Interviewer: The target is nucleoside 2-deoxyribosyltransferase from Candidatus Paceibacterota: MKIFFSTSPRAKQDYSQEIERIYSYLDKNGLQLTDEIIRNVTEDEFYSWNDAQRKKYYVNTMHAIKKADICIFEATYPSLGVGHLINQALINGKPVITMYTNGKKPFMLDSADIDKITLVEYDKTNLETVLSSALEYAKEDSDVRFDFLISAAIGRYLNWISRVKKIPRSVFLRGMIEERMKADAEYGEV

The starting minibinder is: SEEFERIVEIIMEKLGKGDAGWAKLFLSNKEYEVLIELVEAFINNKGALSDEDIQYIKSVLRR

A model of the two together, with the target as the first chain:
């Protein structure tokens, strides 16, 4: 499975640890990166590029997006570039995971395929868990819509746990069911 | 052009060096509507650009 990951090079000033944790998670889980330029370039090097170097970067980045099965963006630091790459991934029909931290939720551009964006907040304790859950969701074929009524008490709990874990209620609920599926030996046997 | 250089300067001053570099790329590739949409949607939500800045950029790029 091929992954495109990007973030603003300016994010490296304040979020270098988080960026490296994302790269390390992808490496450890055998996910092939389509591009590692952000990992290998310093902020100063990136912003010292001349026009030809920036154009080459753009062309290579578009190619890397097109080769990817899933596109991941760390979008805590506001950036025209990250916004453009998210839009290009959506135009190319790619599932998009957008991650942010510290309450710095990015403004998402309108798109014809907005249902392919998984927008998740993470913190220092749960980055890998949030990324793992988002990747599992993005790997699924078509989702099946399923609706049912819940009690007000269940609704309040889902709102609370969503705030505590900083993930959407649907992501939390799906994760609980997936854990139960793995624990149910009779379902997994044969 | 001198007008394109002014757009890059506005973006450098208000949004920083990184976004100025992206603006140069969009201008050199003639992706004017992409730049306008991103300026209006992604950055304007944070209040960094004034309405005057946005109208200037649009007036140059939508000729």
């Amino acid at each position: 499975m091929k992954i495109f990951f990007s973030t603003s090079p300016r994010a490296k000033q304040d979020y270098s640890q988080e960026i490296e944790r994302i790269y390390s998670y992808l490496d450890k889980n055998g996910l092939q990166l389509t591009d590692e330029i952000i990992r290998n370039v310093t902020e100063d090097e990136f912003y010292s590029w001349n026009d030809a170097q920036r154009k080459k970067y753009y062309v290579n980045t578009m190619h890397a997006i097109k080769k990817a099965d899933i596109c991941i963006f760390e979008a805590t630091y506001p950036s025209l570039g990250v916004g453009h790459l998210i839009n290009q991934a959506l135009i190319n029909g790619k599932p998009v995971i957008t991650m942010y931290t510290n309450g710095k939720k990015p403004f998402m551009l309108d798109s014809a395929d907005i249902d392919k964006i998984t927008l998740v907040e993470y913190d220092k304790t749960n980055l890998e868990t949030v990324l793992s859950s988002a990747l599992e969701y993005a790997k699924e074929d078509s989702d099946v819509r399923f609706d049912f009524l819940i009690s007000a008490a269940i609704g309040r709990y889902l709102n609370w746990i969503s705030r505590v874990k900083k993930i959407p209620r649907s992501v939390f609920l799906r994760g609980m069911i997936e854990e139960r599926m793995k624990a149910d030996a009779e379902y997994g046997e044969v | 052009s001198e007008e394109f250089e002014r757009i890059v300067e506005i973006i450098m001053e208000k949004l920083g060096k990184g976004d100025a570099g992206w603006a140069k790329l969009f201008l050199s590739n003639k992706e004017y509507e992409v730049l306008i949409e991103l300026v209006e949607a992604f950055i304007n939500n944070k209040g960094a650009l004034s309405d005057e800045d946005i109208q200037y950029i649009k007036s140059v790029l939508r000729r």

Designer: All structures and outcomes here are computed predictions, untested by experiment.

Interviewer: Is W22F+K24R expected to increase the binder's affinity?

Designer: No, a decrease is expected. Neither this variant nor the start settles into a reliable pose, so contacts can't explain it. The start remains the working design.

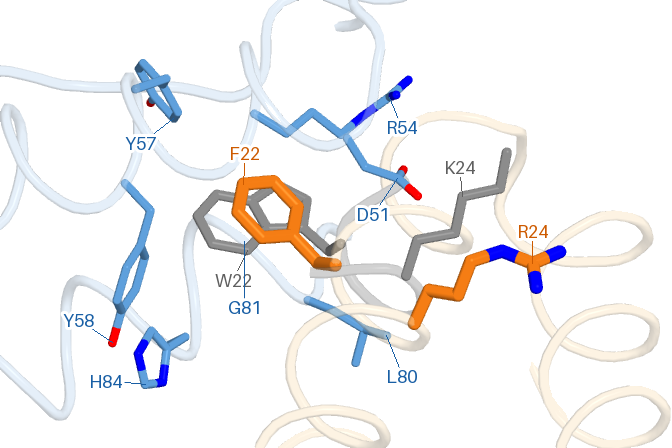
W22F+K24R near target Arg54, Tyr57 and Tyr58, with old side chains gray, new ones orange and target residues blue. Here and below, any dashes link polar atoms that lie close in one sampled model; a bond that most other predictions lack is treated as absent in the text.

Interviewer: Would you expect F4I+G18S to loosen the binder's hold?

Designer: No, the predicted hold is much tighter, and this becomes the working design. A definite pose appears. Binder Ser18 rests against target Pro9 and hydrogen-bonds to Glu43 and the Arg10 backbone, while binder Ile4 makes no lasting contact. Serine's hydroxyl, which glycine lacks, plausibly anchors the second helix, though the edits aren't separated.

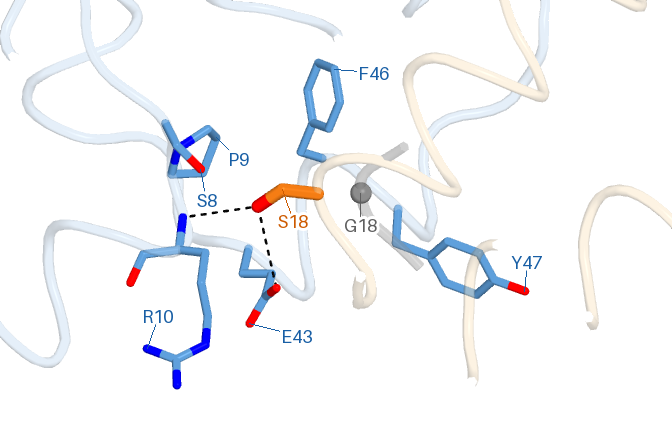
G18S beside target Pro9, Arg10 and Glu43.

Interviewer: Is F26Y+L38S predicted to be better, worse or the same as the working design?

Designer: Much worse. Binder Phe26 and Leu38, on the second and third helices, both lean on target His84, and the variant has no dependable pose. Adding a hydroxyl to one and shortening the other may spoil that nonpolar cover.

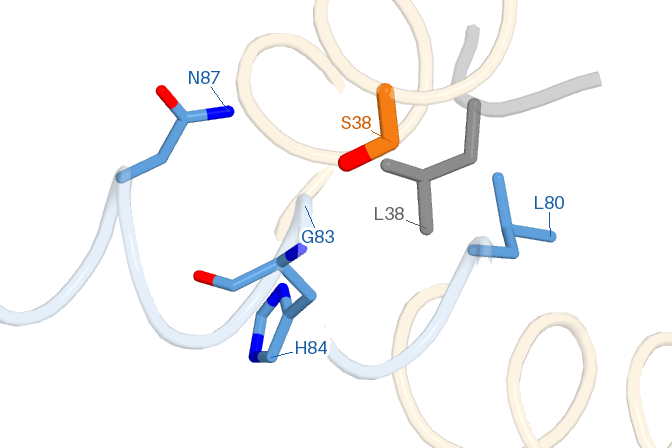
L38S near target Leu80 and His84.

Interviewer: Should L35Q+K46H raise affinity?

Designer: No, a large drop is predicted. Binder Leu35 only grazes target Leu80, and its replacement meets Asn87. In the binder's loop, His46 retains little of lysine's contact with target Pro78. Binder Tyr32 gains target Tyr58, but binder Leu15, Ser18 and Asp19 all lose contacts, including Asp19's hydrogen bond to target Ser79. Those wider losses probably outweigh the gains.

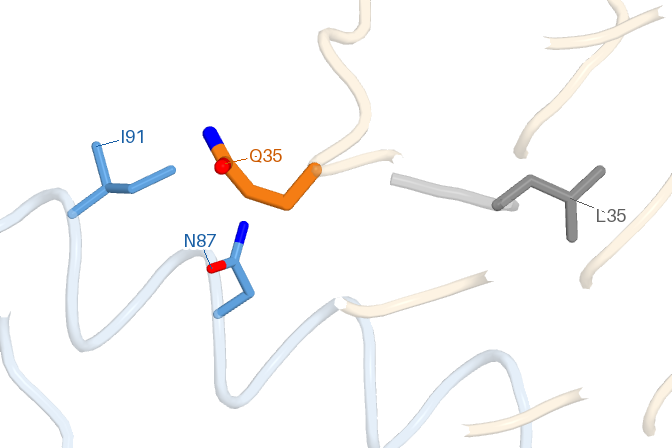
L35Q near target Asn87 and Ile91, with the old binder overlaid on the new pose.

Interviewer: Would A20Y+N45W weaken the hold?

Designer: Yes, greatly, in the prediction. Binder Ala20 sits against target Tyr47, and the binder's loop residue Asn45 against Phe107. With large rings at both positions the pose becomes uncertain, perhaps because one or both won't fit.

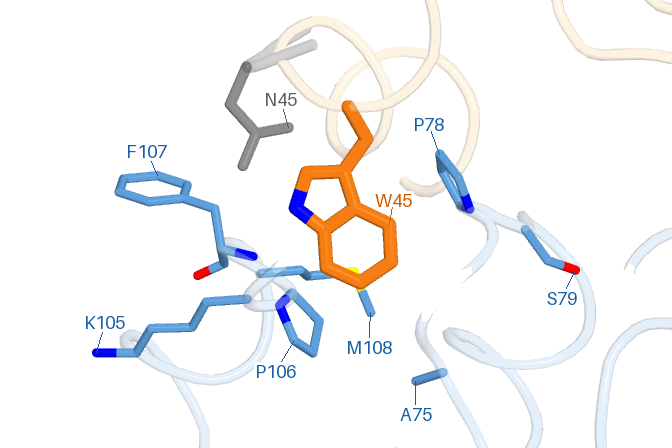
N45W overlaid on the earlier pose, near target Pro78 and Phe107.

Interviewer: How does K24L+A41V compare with the working design?

Designer: It's predicted to bind far worse. Binder Lys24 touches target Tyr47 and Arg54. Leucine removes the positive charge beside Arg54 but loses Tyr47. Binder Ala41 brushes target Met108, whereas valine meets Phe107. The pose shifts and binder Phe42 leaves target Pro78, so any relief of charge repulsion apparently doesn't compensate.

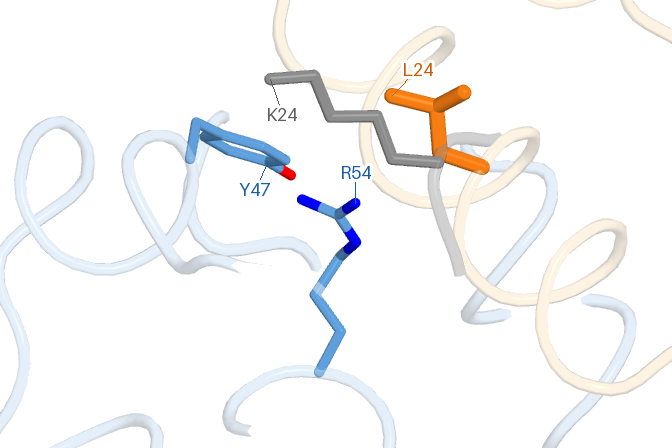
K24L beside target Tyr47 and Arg54.

Interviewer: Is higher affinity expected from E31M+V39S?

Designer: Yes, an increase is expected, and both edits enter the working design. Binder Glu31, in a loop, has no stable contact, but methionine lies against target Tyr58, a suitable partner for a flexible nonpolar chain. Ser39, on the third helix, keeps little of valine's contact with target Leu80. Binder Leu25, Val34 and Leu38 gain target Tyr57, His84 and Leu80 respectively, while Ser18 loses Pro9. The broader packing may explain the gain.

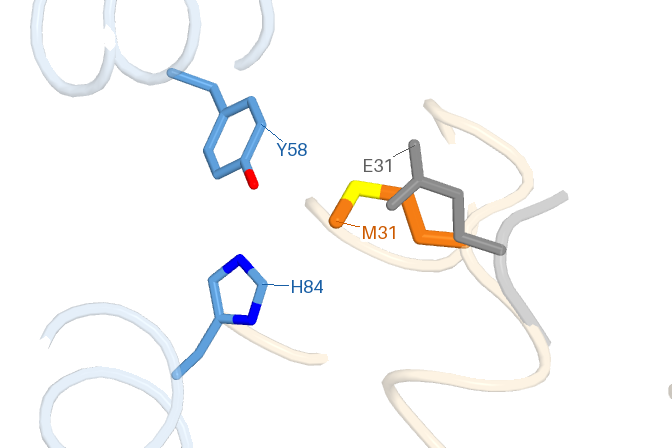
E31M with target Tyr58 and His84.

Interviewer: Would you expect M12K+G47L to loosen the grip?

Designer: No, the modelled grip is about unchanged, so neither edit is kept. Lys12, on the binder's first helix, touches target Tyr47 as methionine does, presumably through its long hydrocarbon stem. Binder Leu47 reaches target Phe107, which glycine doesn't. Binder Ser18 regains target Pro9, but binder Lys17 loses packing with Asp44.

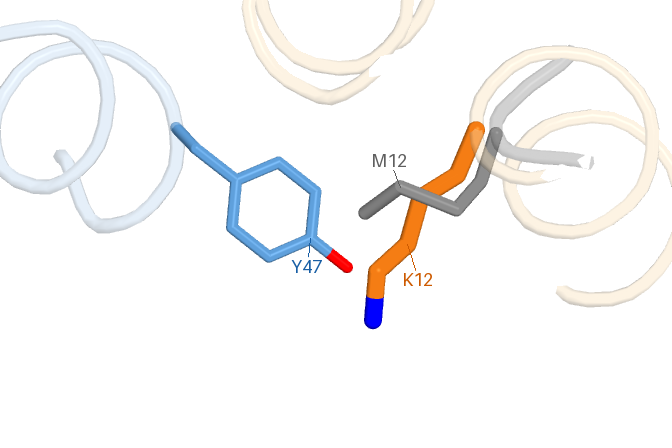
M12K beside target Tyr47.

Interviewer: Is K17A+W22F better, worse or the same?

Designer: Far worse, by prediction, with no trustworthy pose. Binder Lys17 forms a salt bridge with target Asp44, and binder Trp22 nestles among target Phe46, Tyr57, Gly81 and Leu85. Alanine can't make that bridge, and phenylalanine would fill less of the pocket. Either could be responsible.

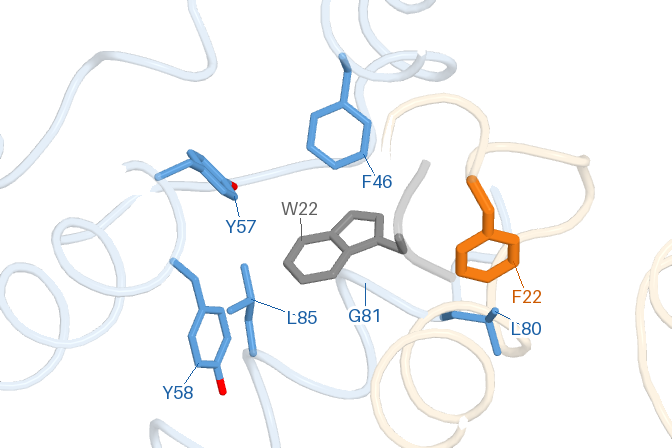
W22F overlaid on the earlier pose, among target Phe46, Tyr57, Gly81 and Leu85.

Interviewer: Is S18K+K24Y expected to improve affinity?

Designer: No, a steep fall is expected, and the pose is no longer defined. Binder Ser18 hydrogen-bonds to target Glu43 and the Arg10 backbone, and binder Lys24 to the Tyr47 backbone. Lysine may be too long for serine's niche despite the nearby acid, and tyrosine may be too rigid to stand in for Lys24.

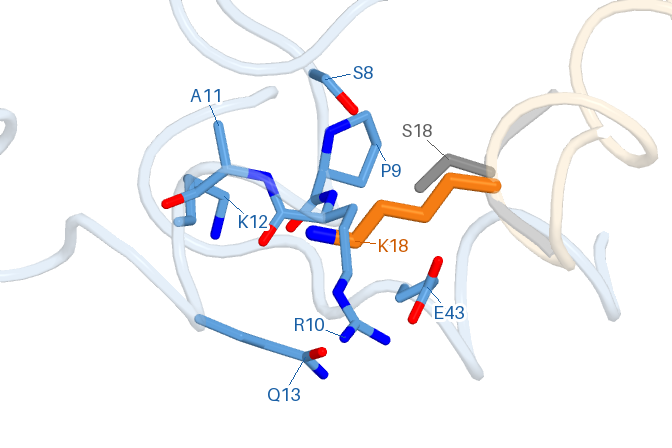
S18K overlaid on the earlier pose, near target Pro9, Arg10 and Glu43.

Interviewer: Would D19K+L25I slacken the hold?

Designer: Yes, the computed hold is much looser, without a clear pose. Binder Asp19 hydrogen-bonds to target Ser79 and the Leu80 backbone, and lysine can't accept such bonds. Binder Leu25 lies against target Arg54, Tyr57 and Tyr58, where isoleucine's earlier branching may fit poorly.

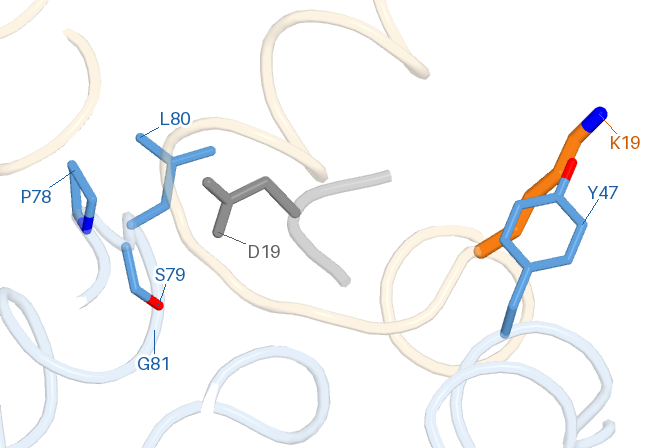
D19K overlaid on the earlier pose, beside target Ser79 and Leu80.

Interviewer: Where does K30G+I43V stand against the working design?

Designer: It's predicted to bind better and becomes the working design. Neither binder position, 30 in a loop or 43 on the third helix, holds a steady target contact before or after. Binder Ser18 recovers target Pro9, but the contacts don't really explain the improvement.

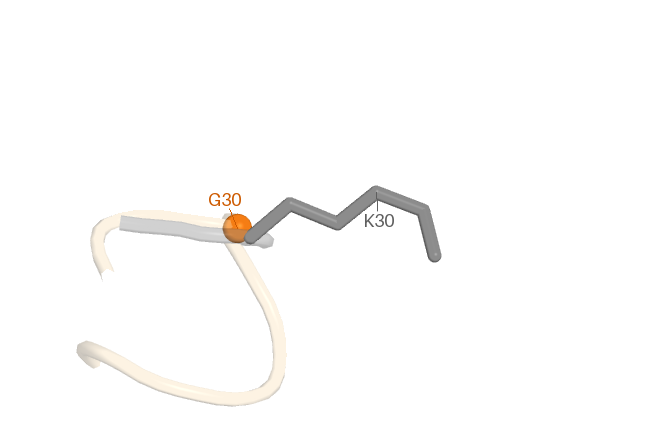
K30G, with no target residue close enough to draw.

Interviewer: Should K17N+L25P increase affinity?

Designer: No, a large decrease is predicted, with no reliable placement. Asparagine lacks the charge and reach of binder Lys17 for target Asp44. Proline replaces a leucine resting on target Arg54 and Tyr58, and could also kink the binder's second helix.

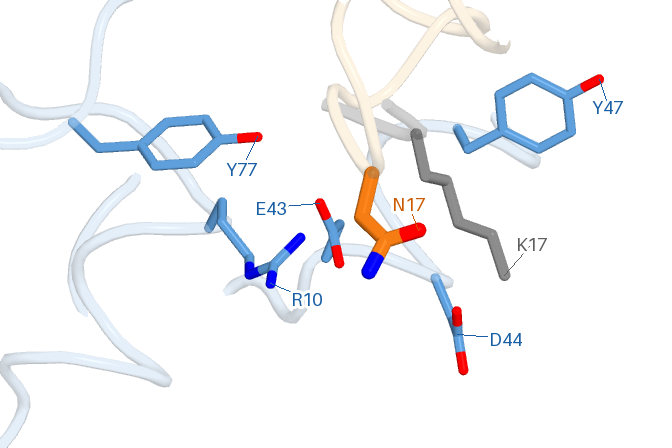
K17N overlaid on the earlier pose, near target Glu43, Asp44 and Tyr47.

Interviewer: Would you expect a looser hold with L25F+L38R?

Designer: No, the predicted hold is about the same, and the working design stays. Binder Phe25 keeps target Arg54 and Tyr58 and adds Lys55. Binder Arg38 keeps Leu80 and His84, and adds Gly83, a hydrogen bond to the Met108 backbone and a salt bridge with Asp110. However, binder Ile11 loses target Leu80 and Met31 loses Tyr58, possibly cancelling the gains. Arginine's long stem may preserve packing that serine couldn't supply.

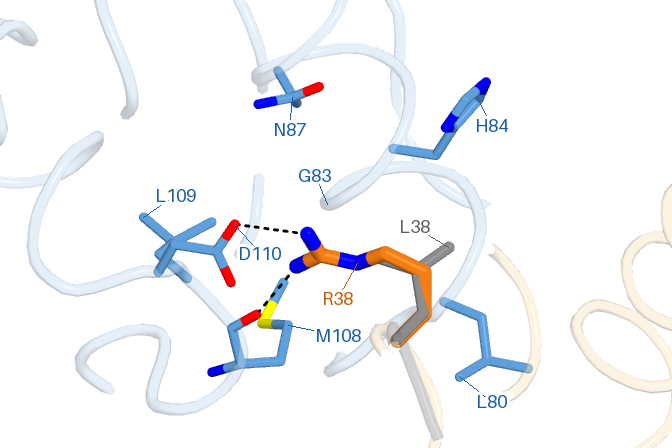
L38R among target Leu80, His84, Met108 and Asp110.

Interviewer: Is K24D+S28Y likely to be better, worse or the same?

Designer: Much worse, in the model, and its pose is unresolved. Aspartate might complement target Arg54, but it can't donate binder Lys24's hydrogen bond to the Tyr47 backbone. Binder Ser28 only skims target Asp51, and a tyrosine there may crowd the interface.

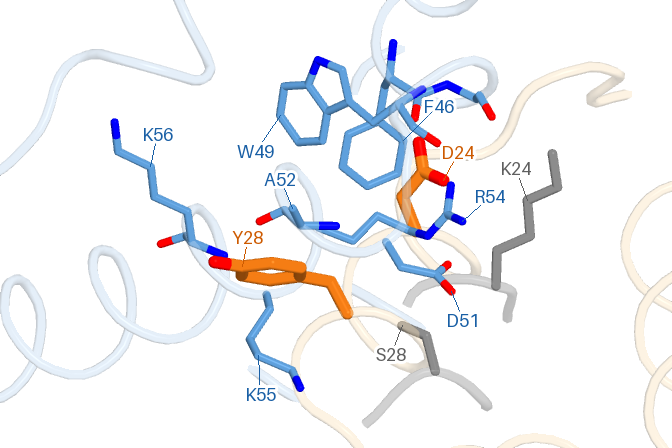
K24D+S28Y overlaid on the earlier pose, near target Tyr47, Asp51 and Arg54.

Interviewer: Is an affinity gain expected from K17H+F26I?

Designer: No, a large loss is expected, again without a settled pose. Histidine is shorter than binder Lys17 and mostly neutral, so probably a poor partner for target Asp44. Isoleucine removes the ring that binder Phe26 sets against target His84.

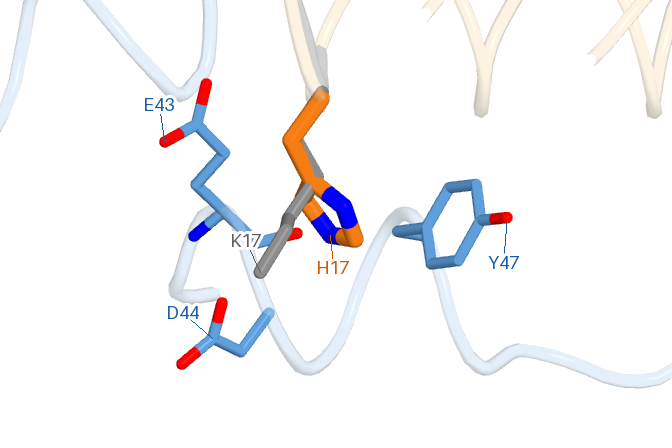
K17H overlaid on the earlier pose, near target Glu43, Asp44 and Tyr47.

Interviewer: Which design comes out best overall?

Designer: The one carrying F4I+G18S+K30G+E31M+V39S+I43V, predicted to bind far better than the start, with a confidently modelled interface: SEEIERIVEIIMEKLGKSDAGWAKLFLSNGMYEVLIELSEAFVNNKGALSDEDIQYIKSVLRR

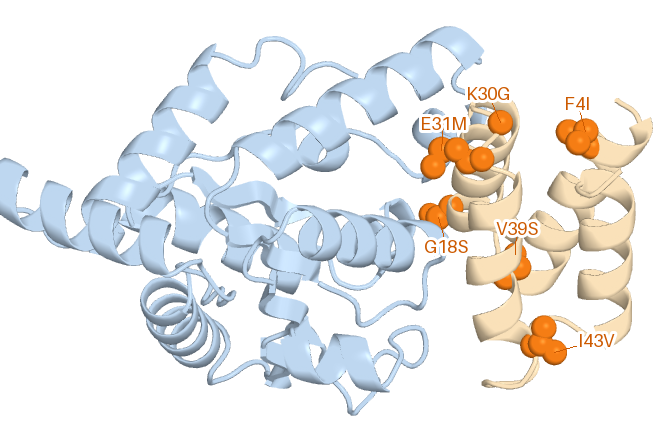
The final complex, target pale blue and binder pale orange, with side chains that differ from the start as orange spheres.

Interviewer: What does this target want from a binder?

Designer: The predictions favor a second helix with precise polar anchors: Lys17 for target Asp44, a small Ser18 for Glu43 and Arg10, Asp19 for Ser79 and Leu80, and Lys24 for the Tyr47 backbone. Beside them they favor a small residue at binder position 20, Trp22 in the hydrophobic pocket, leucine or phenylalanine at 25, and Phe26 against target His84.

Further out, binder Met31 covers target Tyr58, a long side chain at 38 covers Leu80 and His84, and Phe42 spans Pro78 to Leu80 and Phe107.

The predictions argue against replacing the anchors, shrinking binder position 38, adding bulky rings at 20, 28 or 45, or putting isoleucine or proline at 25. Because the edits come in pairs, each of those warnings is an inference.